User: The target is a winged helix-turn-helix transcriptional regulator from Candidatus Methanarcanum hacksteinii, and the binder is a 119-residue nanobody.

Target: MELPATRSIHEGLDFEIVNKMESNPKITRTELASDLGVAESTISNHISSLIADGYIAREGSKKTGVWVILRK

Starting design: QVQLAETGGGLVQPGGARTLSCAASESISSFQFLGWYRQAPGKPRELVAEISNRGITRYGDSLKGRFTISRDNAANTVNLQMNNLAPEDTALYYCNAKKIEDERPSEYWGQGTQVTVSS

Computed backbone of the complex, before any changes:
């Protein structure tokens, strides 16, 4: 239940997704799935969780938006 | 438009304690993160404390465990308990809230409340 006070994501798929978004803020769910070797549905589930927990958000329009990292 | 209002600032003696409170114009449960930042003259604004909608907290590196953030859903406030205050804690303290709607972030700031630790 409790996460470390200074760091919330340190490894695993969430870590890799956030790193890819940081390097390429326009990366798509399809590109993430290809790059990380998982199904798109897996990426979408992880992204939904990351958004709900406040780690990432999308800025701009739905078509031209970019990922912003709110917390690591 | 979300409004955040800080209270509790003022002059305090070294070693003293103080609680800052931030009231929000809408339910604090709608924000993914609520927090406190501070800015001393000539220095950049820095994180003091932050609490997530799931209750996860983080603190600025220089605080040595002296500060505690909490939320009070009944009062609709986010509070910062500051203990063992020192002159280096003198700063303007800002309430901050982050909301995410339809994957889009919004960030809100209060006006700030001054905390001055006299020698």
């Amino acid at each position: 239940m409790e996460l470390p006070a200074t760091r919330s994501i340190h490894e695993g798929l969430d870590f890799e997704i956030v790193n890819k978004m940081e390097s390429n803020p326009k990366i798509t769910r399809t590109e993430l799935a290809s790059d990380l070797g998982v199904a798109e549905s897996t990426i979408s589930n992880h992204i939904s969780s990351l958004i709900a927990d406040g780690y990432i958000a999308r800025e701009g329009s739905k078509k031209t938006g970019v990922w912003v990292i709110l917390r690591k | 438009q979300v409004q955040l209002a800080e209270t509790g600032g003022g002059l305090v003696q070294p070693g003293g304690a103080r609680t800052l409170s931030c009231a929000a114009s809408e339910s604090i449960s709608s924000f993914q993160f609520l927090g406190w930042y501070r800015q001393a003259p000539g220095k950049p604004r820095e994180l003091v404390a932050e609490i997530s909608n799931r209750g996860i907290t983080r603190y600025g590196d220089s605080l040595k465990g002296r500060f505690t953030i909490s939320r009070d859903n009944a009062a609709n406030t986010v509070n910062l308990q500051m203990n063992n205050l020192a002159p280096e804690d003198t700063a303007l303290y800002y309430c901050n809230a982050k909301k995410i709607e339809d994957e889009r972030p919004s960030e809100y700031w209060g006006q700030g409340t001054q905390v001055t630790v006299s020698s």

How does the starting design sit on the target?

Model: It has no reliable predicted placement, and it serves as the first incumbent, the best design so far. All structures and outcomes here are computed predictions, untested by experiment. Numbering runs sequentially along each chain, without an antibody scheme.

User: How do R58I and I100V together change binding?

Model: They erode predicted binding. These CDR2 and CDR3 mutations leave the nanobody without a settled pose, so no contacts explain the decline.

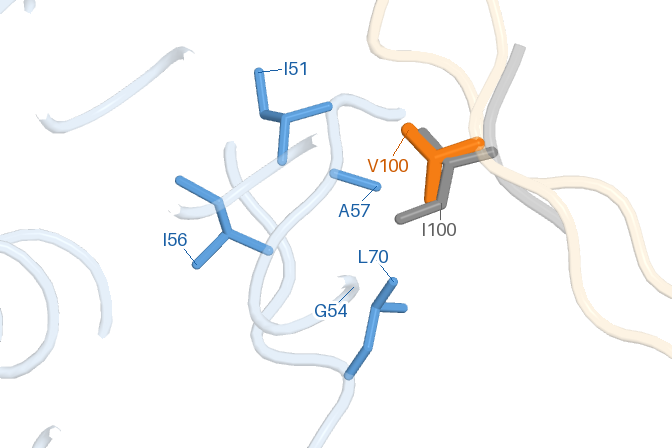
I100V near target I51, A57 and L70, with the old side chain gray, the new one orange and target residues blue. These views use one predicted model apiece and draw its polar contacts as dashes; a bond that most other predictions lack is treated as absent in the text.

User: Rate E50D, I56D, R104L and P105L together as positive, negative or null for affinity.

Model: Strongly positive, by prediction, and this mutant becomes the incumbent. A defined pose appears. In CDR2, D50 forms a salt bridge with target R71, and D56 makes a backbone hydrogen bond to it. In CDR3, L104 rests against target R58, S61 and K62, while L105 touches target L70 and pairs backbones with target R58. Replacing proline frees a backbone NH, which may permit that pairing, though no mutation earns the credit alone.

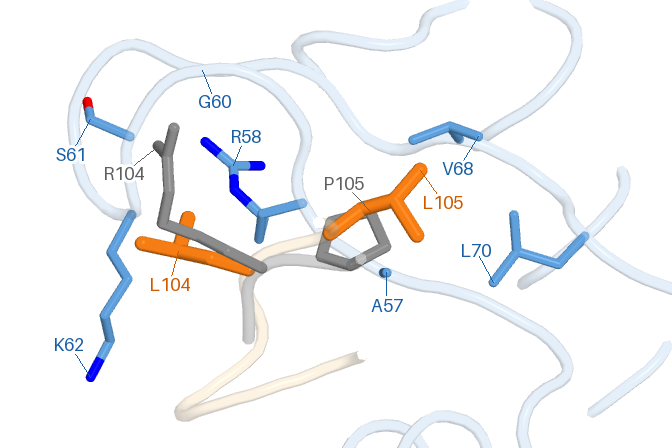
P105L and R104L beside target R58, S61, K62 and L70.

User: Does the S52I, D102Y, E103L, L105I mutant bind better or worse than the incumbent?

Model: Far worse, as modelled, with no dependable pose. The incumbent's D102 and E103 form salt bridges with target K62 and R29 respectively, so removing both CDR3 charges is a plausible cause.

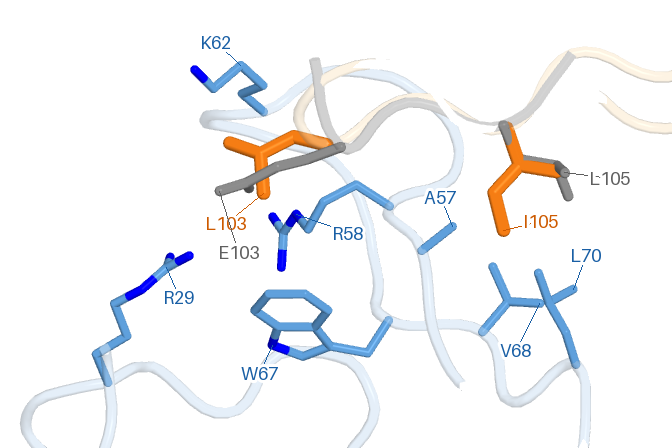
E103L and L105I overlaid on the incumbent's pose, near target R29, R58 and L70.

User: Predict the effect of D50Q and E103Y on complex formation.

Model: It is predicted to be heavily disfavoured. Neither neutral replacement can keep the old salt bridges to target R71 and R29, which may be why the placement becomes uncertain.

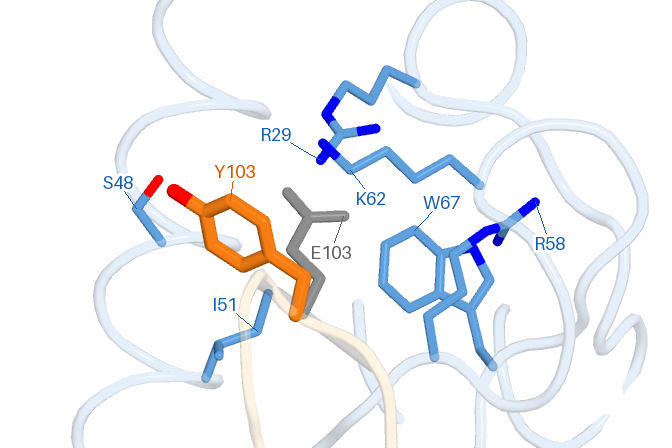
E103Y among target R29, I51 and R58.

User: What do R58K, E103S, L104P and L105F do to binding?

Model: They sharply weaken predicted binding, and no clear pose remains. Serine gives up the charge facing target R29, and proline may distort the stretch that pairs with target R58, but their effects cannot be separated from the others.

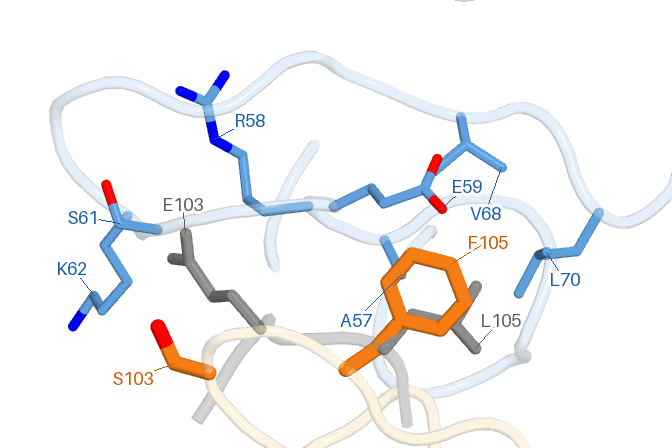
L105F and E103S overlaid on the incumbent's pose, near target R58, K62 and L70.

User: Is S52G with D56S positive, negative or null for affinity?

Model: Null, most likely, in the prediction, so the incumbent stays. Binder position 52 grazes target R71 either way, while S56 loses the hydrogen bond to it. That bond appears dispensable here.

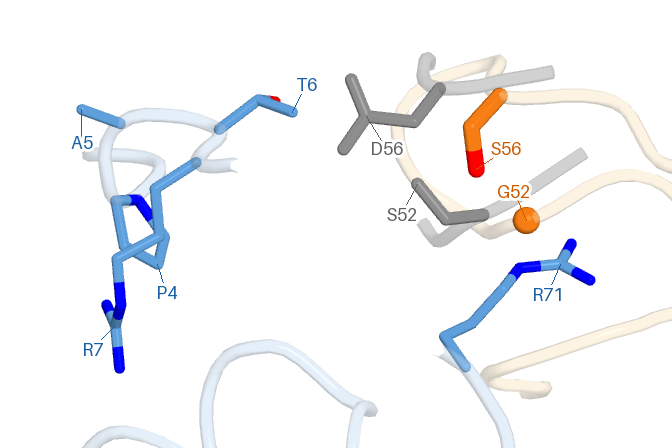
D56S and S52G near target P4, A5 and R71.

User: How does the D50E, I100V mutant compare with the incumbent?

Model: It is predicted to bind worse. Binder E50 keeps its charge but loses the bridge to target R71, suggesting that length matters. The smaller V100 retains target A57 but loses L70. New contacts, from binder R54 to target D53 and a salt bridge from binder D56 to target R71, apparently fail to compensate.

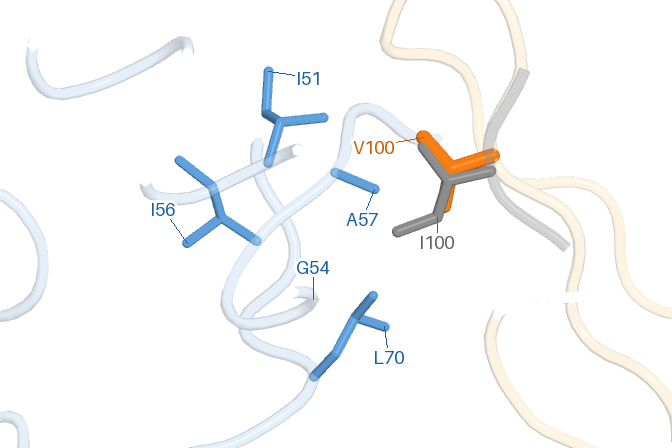
I100V beside target I51, A57 and L70.

User: What is expected of S52Q and L104D for complex formation?

Model: It is predicted to be about unchanged, and neither is kept. Binder Q52 gains a hydrogen bond to target R71, while D104 only skims target R58 and K62. Target R71 loses its bridge to binder D50 but also escapes the nearby positive charge of binder R58. Gains and losses may cancel.

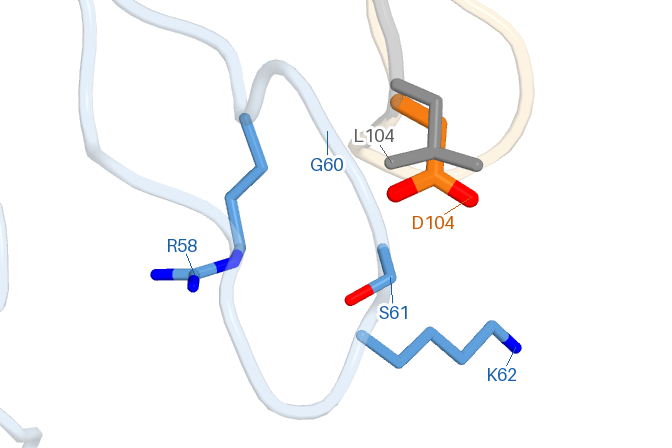
L104D beside target R58, S61 and K62.

User: Explain briefly how D50E and D56L change binding.

Model: They reduce predicted binding. Both CDR2 positions let go of target R71, and binder L56 lies against target P4 instead, seemingly a poor exchange for those polar contacts.

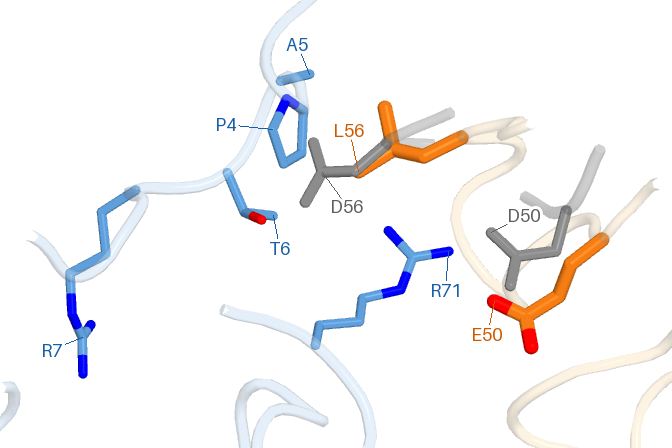
D56L and D50E near target P4 and R71.

User: Rate D56R, I100L, L104I and L105G for affinity.

Model: Strongly negative, as computed, with no trustworthy pose. Arginine may repel target R71, and glycine removes the side chain that meets target L70 while possibly loosening CDR3. Any of the four could contribute.

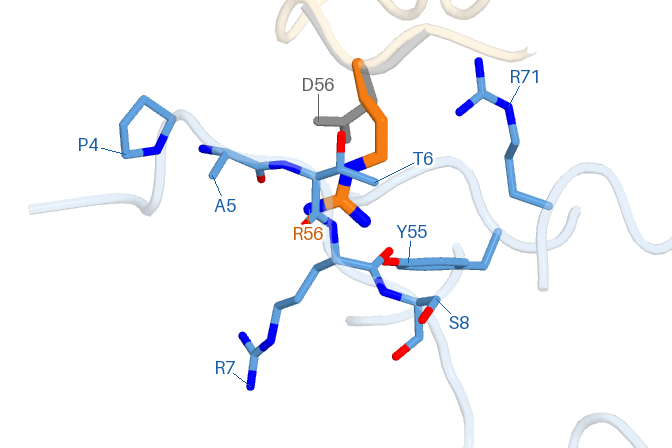
D56R overlaid on the incumbent's pose, near target P4, R7 and R71.

User: Is the D56L, L104R mutant a better or worse binder than the incumbent?

Model: A far worse one, by prediction, and its placement is unresolved. The earlier D56L mutant keeps a pose, so suspicion falls on L104R, which puts a positive charge where leucine meets target R58 and K62.

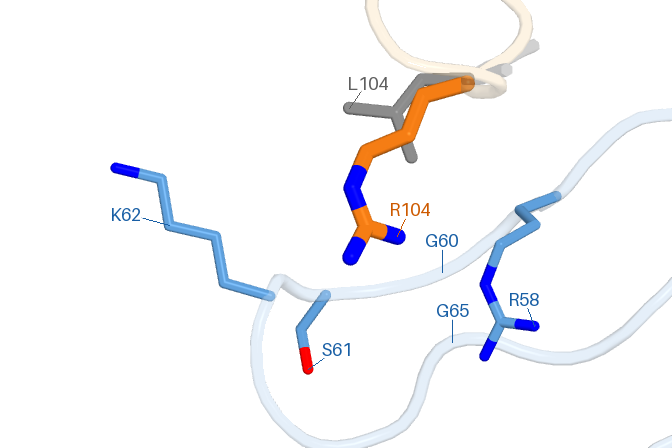
L104R beside target R58, S61 and K62.

User: Predict how F33Y and L105A affect complex formation.

Model: They are predicted to leave it much the same, so the incumbent stands. In CDR1, Y33 keeps phenylalanine's contacts with target G54, L70 and R71 and adds a hydrogen bond to the G54 backbone. Binder A105 loses target L70 but still pairs with target R58, an interaction that uses only backbone atoms.

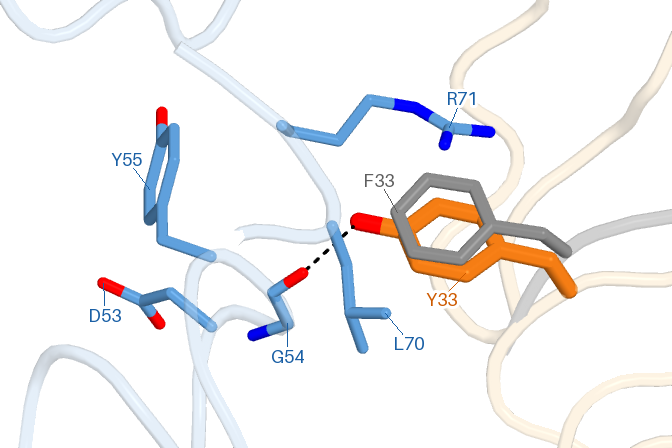
F33Y beside target G54, L70 and R71.

User: How do F33Y and I100R alter binding?

Model: They weaken modelled binding. Binder Y33 behaves as before, while R100 leaves target A57 and L70 to contact I51 and hydrogen-bond to its backbone. Binder E103 gains a bridge to target R58 and L105 reaches target A57, but binder E107 approaches the like-charged target E59. Arginine may suit this nonpolar patch poorly.

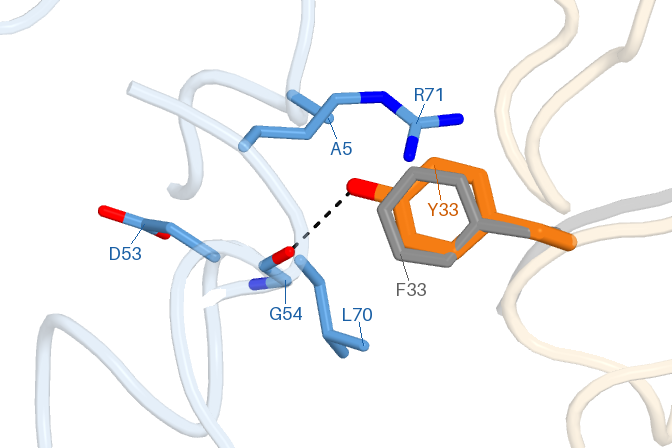
F33Y among target D53, G54, L70 and R71.

User: Are D50S and D56V positive, negative or null for affinity?

Model: Very negative, the prediction says, and no convincing pose survives. Both acidic side chains near target R71 disappear, probably leaving CDR2 poorly matched to that arginine.

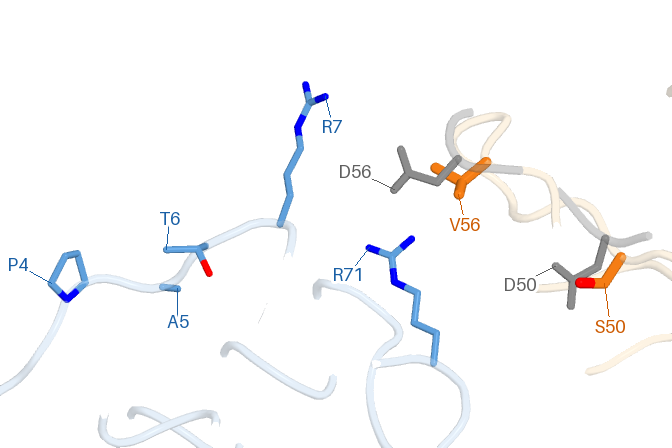
D56V and D50S near target P4, A5 and R71.

User: How does the D56N, I100V mutant bind relative to the incumbent?

Model: Worse, as predicted. Binder N56 trades the bond to target R71 for contact with A5, and V100 again loses target L70. Every mutant carrying I100V declines, although none tests it alone.

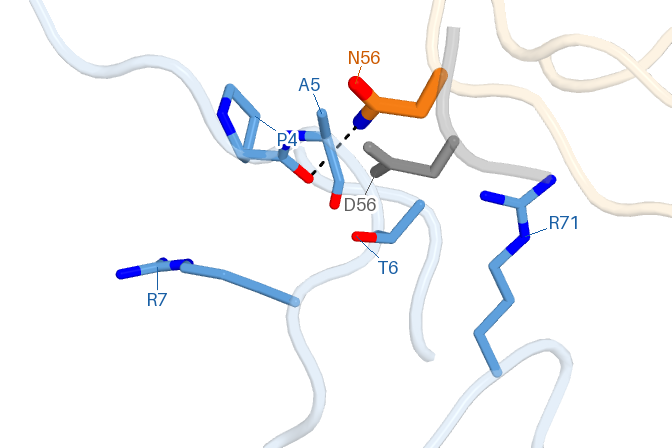
D56N near target A5 and R71.

User: What does F33L do to complex formation?

Model: It is predicted to favour it greatly, making this mutant the incumbent. Binder L33 keeps target R71 while giving up G54 and L70. Elsewhere, binder N53 hydrogen-bonds to the backbone of target A52, binder R54 meets target D53, and binder I100 reaches target I51. Removing the bulky ring may let the neighbouring loops settle against this target helix.

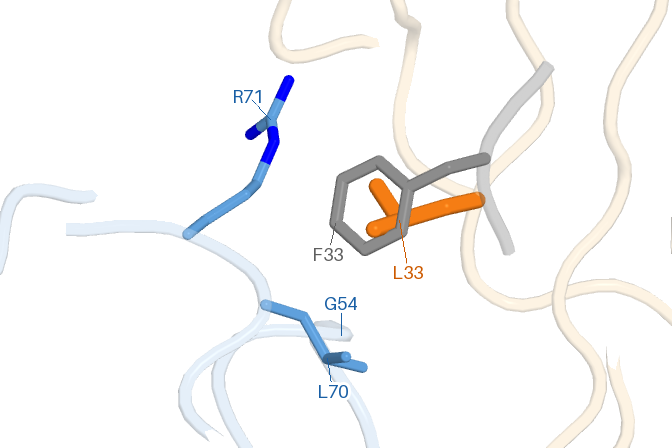
F33L beside target G54, L70 and R71.

User: How does N53D change binding?

Model: It lowers predicted binding. This CDR2 residue loses its hydrogen bond to the backbone of target A52 and now only brushes it. Asparagine's side chain can donate such a bond and aspartate's cannot, which may explain the loss.

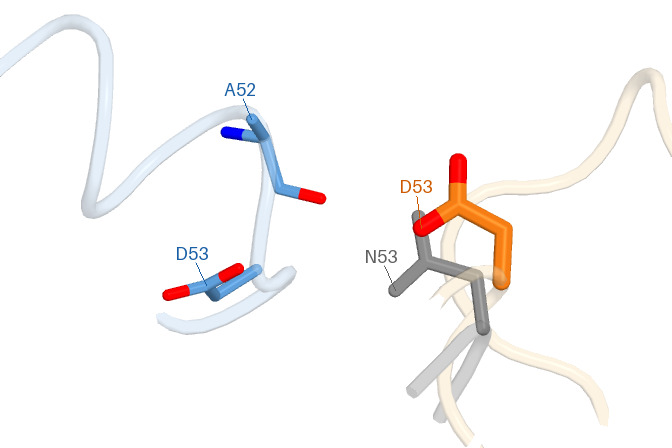
Binder N53D beside target A52 and D53.

User: Rate S52N with R58K for affinity.

Model: Positive, by prediction, and both join the incumbent. Where serine makes only glancing contact, binder N52 nestles against target D53 and hydrogen-bonds to its backbone. Binder K58 still lies along target R71, without arginine's close like-charge approach or its bond to the backbone of target L70. Binder Q32 shifts from target G54 to A52, and binder N53 loses its bond to A52. The new bond, reduced repulsion or both could account for the gain.

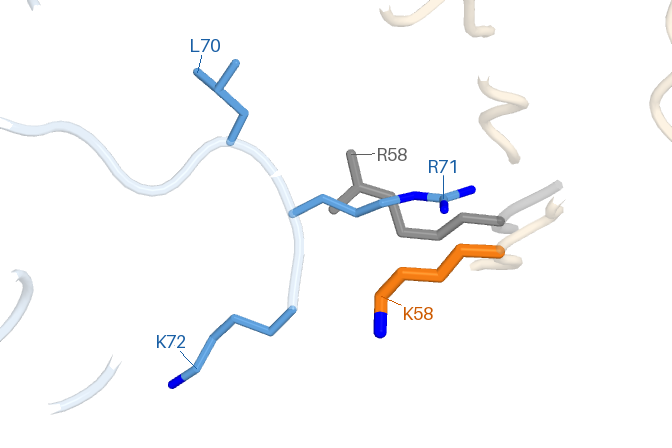
Binder R58K beside target L70, R71 and K72.

User: Does the D50F mutant bind better or worse than the incumbent?

Model: Far worse, as computed. Phenylalanine loses the salt bridge to target R71 and scarcely reaches L70, while binder R54 loses its packing against target D53. A bulky, uncharged ring seems a poor substitute for the short acid.

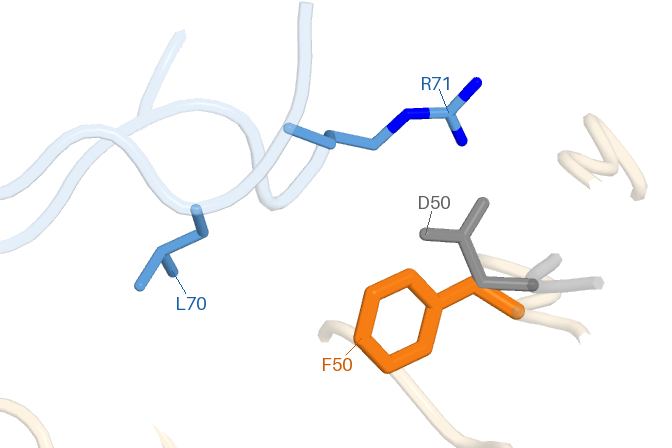
D50F beside target L70 and R71.

User: Which design is best overall?

Model: The one carrying F33L, E50D, S52N, I56D, R58K, R104L and P105L. It is predicted to bind far better than the start, with a confidently modelled interface.

Final design: QVQLAETGGGLVQPGGARTLSCAASESISSFQLLGWYRQAPGKPRELVADINNRGDTKYGDSLKGRFTISRDNAANTVNLQMNNLAPEDTALYYCNAKKIEDELLSEYWGQGTQVTVSS

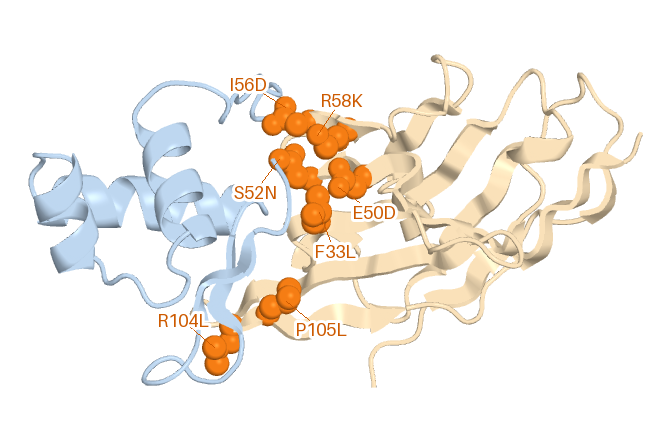
The whole final complex, with the target pale blue, the binder pale orange and side chains that differ from the start as orange spheres.

User: What does this target want from a binder?

Model: The predictions favour surrounding target R71 with a short acid at binder position 50, leucine in place of an aromatic ring at 33, and support from D56 and K58. Next to these, binder N52 hydrogen-bonds to target D53, and binder R54 forms a salt bridge with it.

In CDR3, they favour isoleucine at 100 against target I51 and A57, acids at 102 and 103 for target K62 and R29, and backbones at 103 and 105 free to pair with target R58. Leucines at 104 and 105 add packing, although L104D and L105A, like D56S, are each tolerated alongside another mutation.

They disfavour phenylalanine at binder position 50 and aspartate at 53. Less certainly, because those mutations come in groups, they also argue against other replacements of D50, changing I100, removing the acids at 102 and 103, placing arginine at 56 or 104, and putting proline at 104 or 105.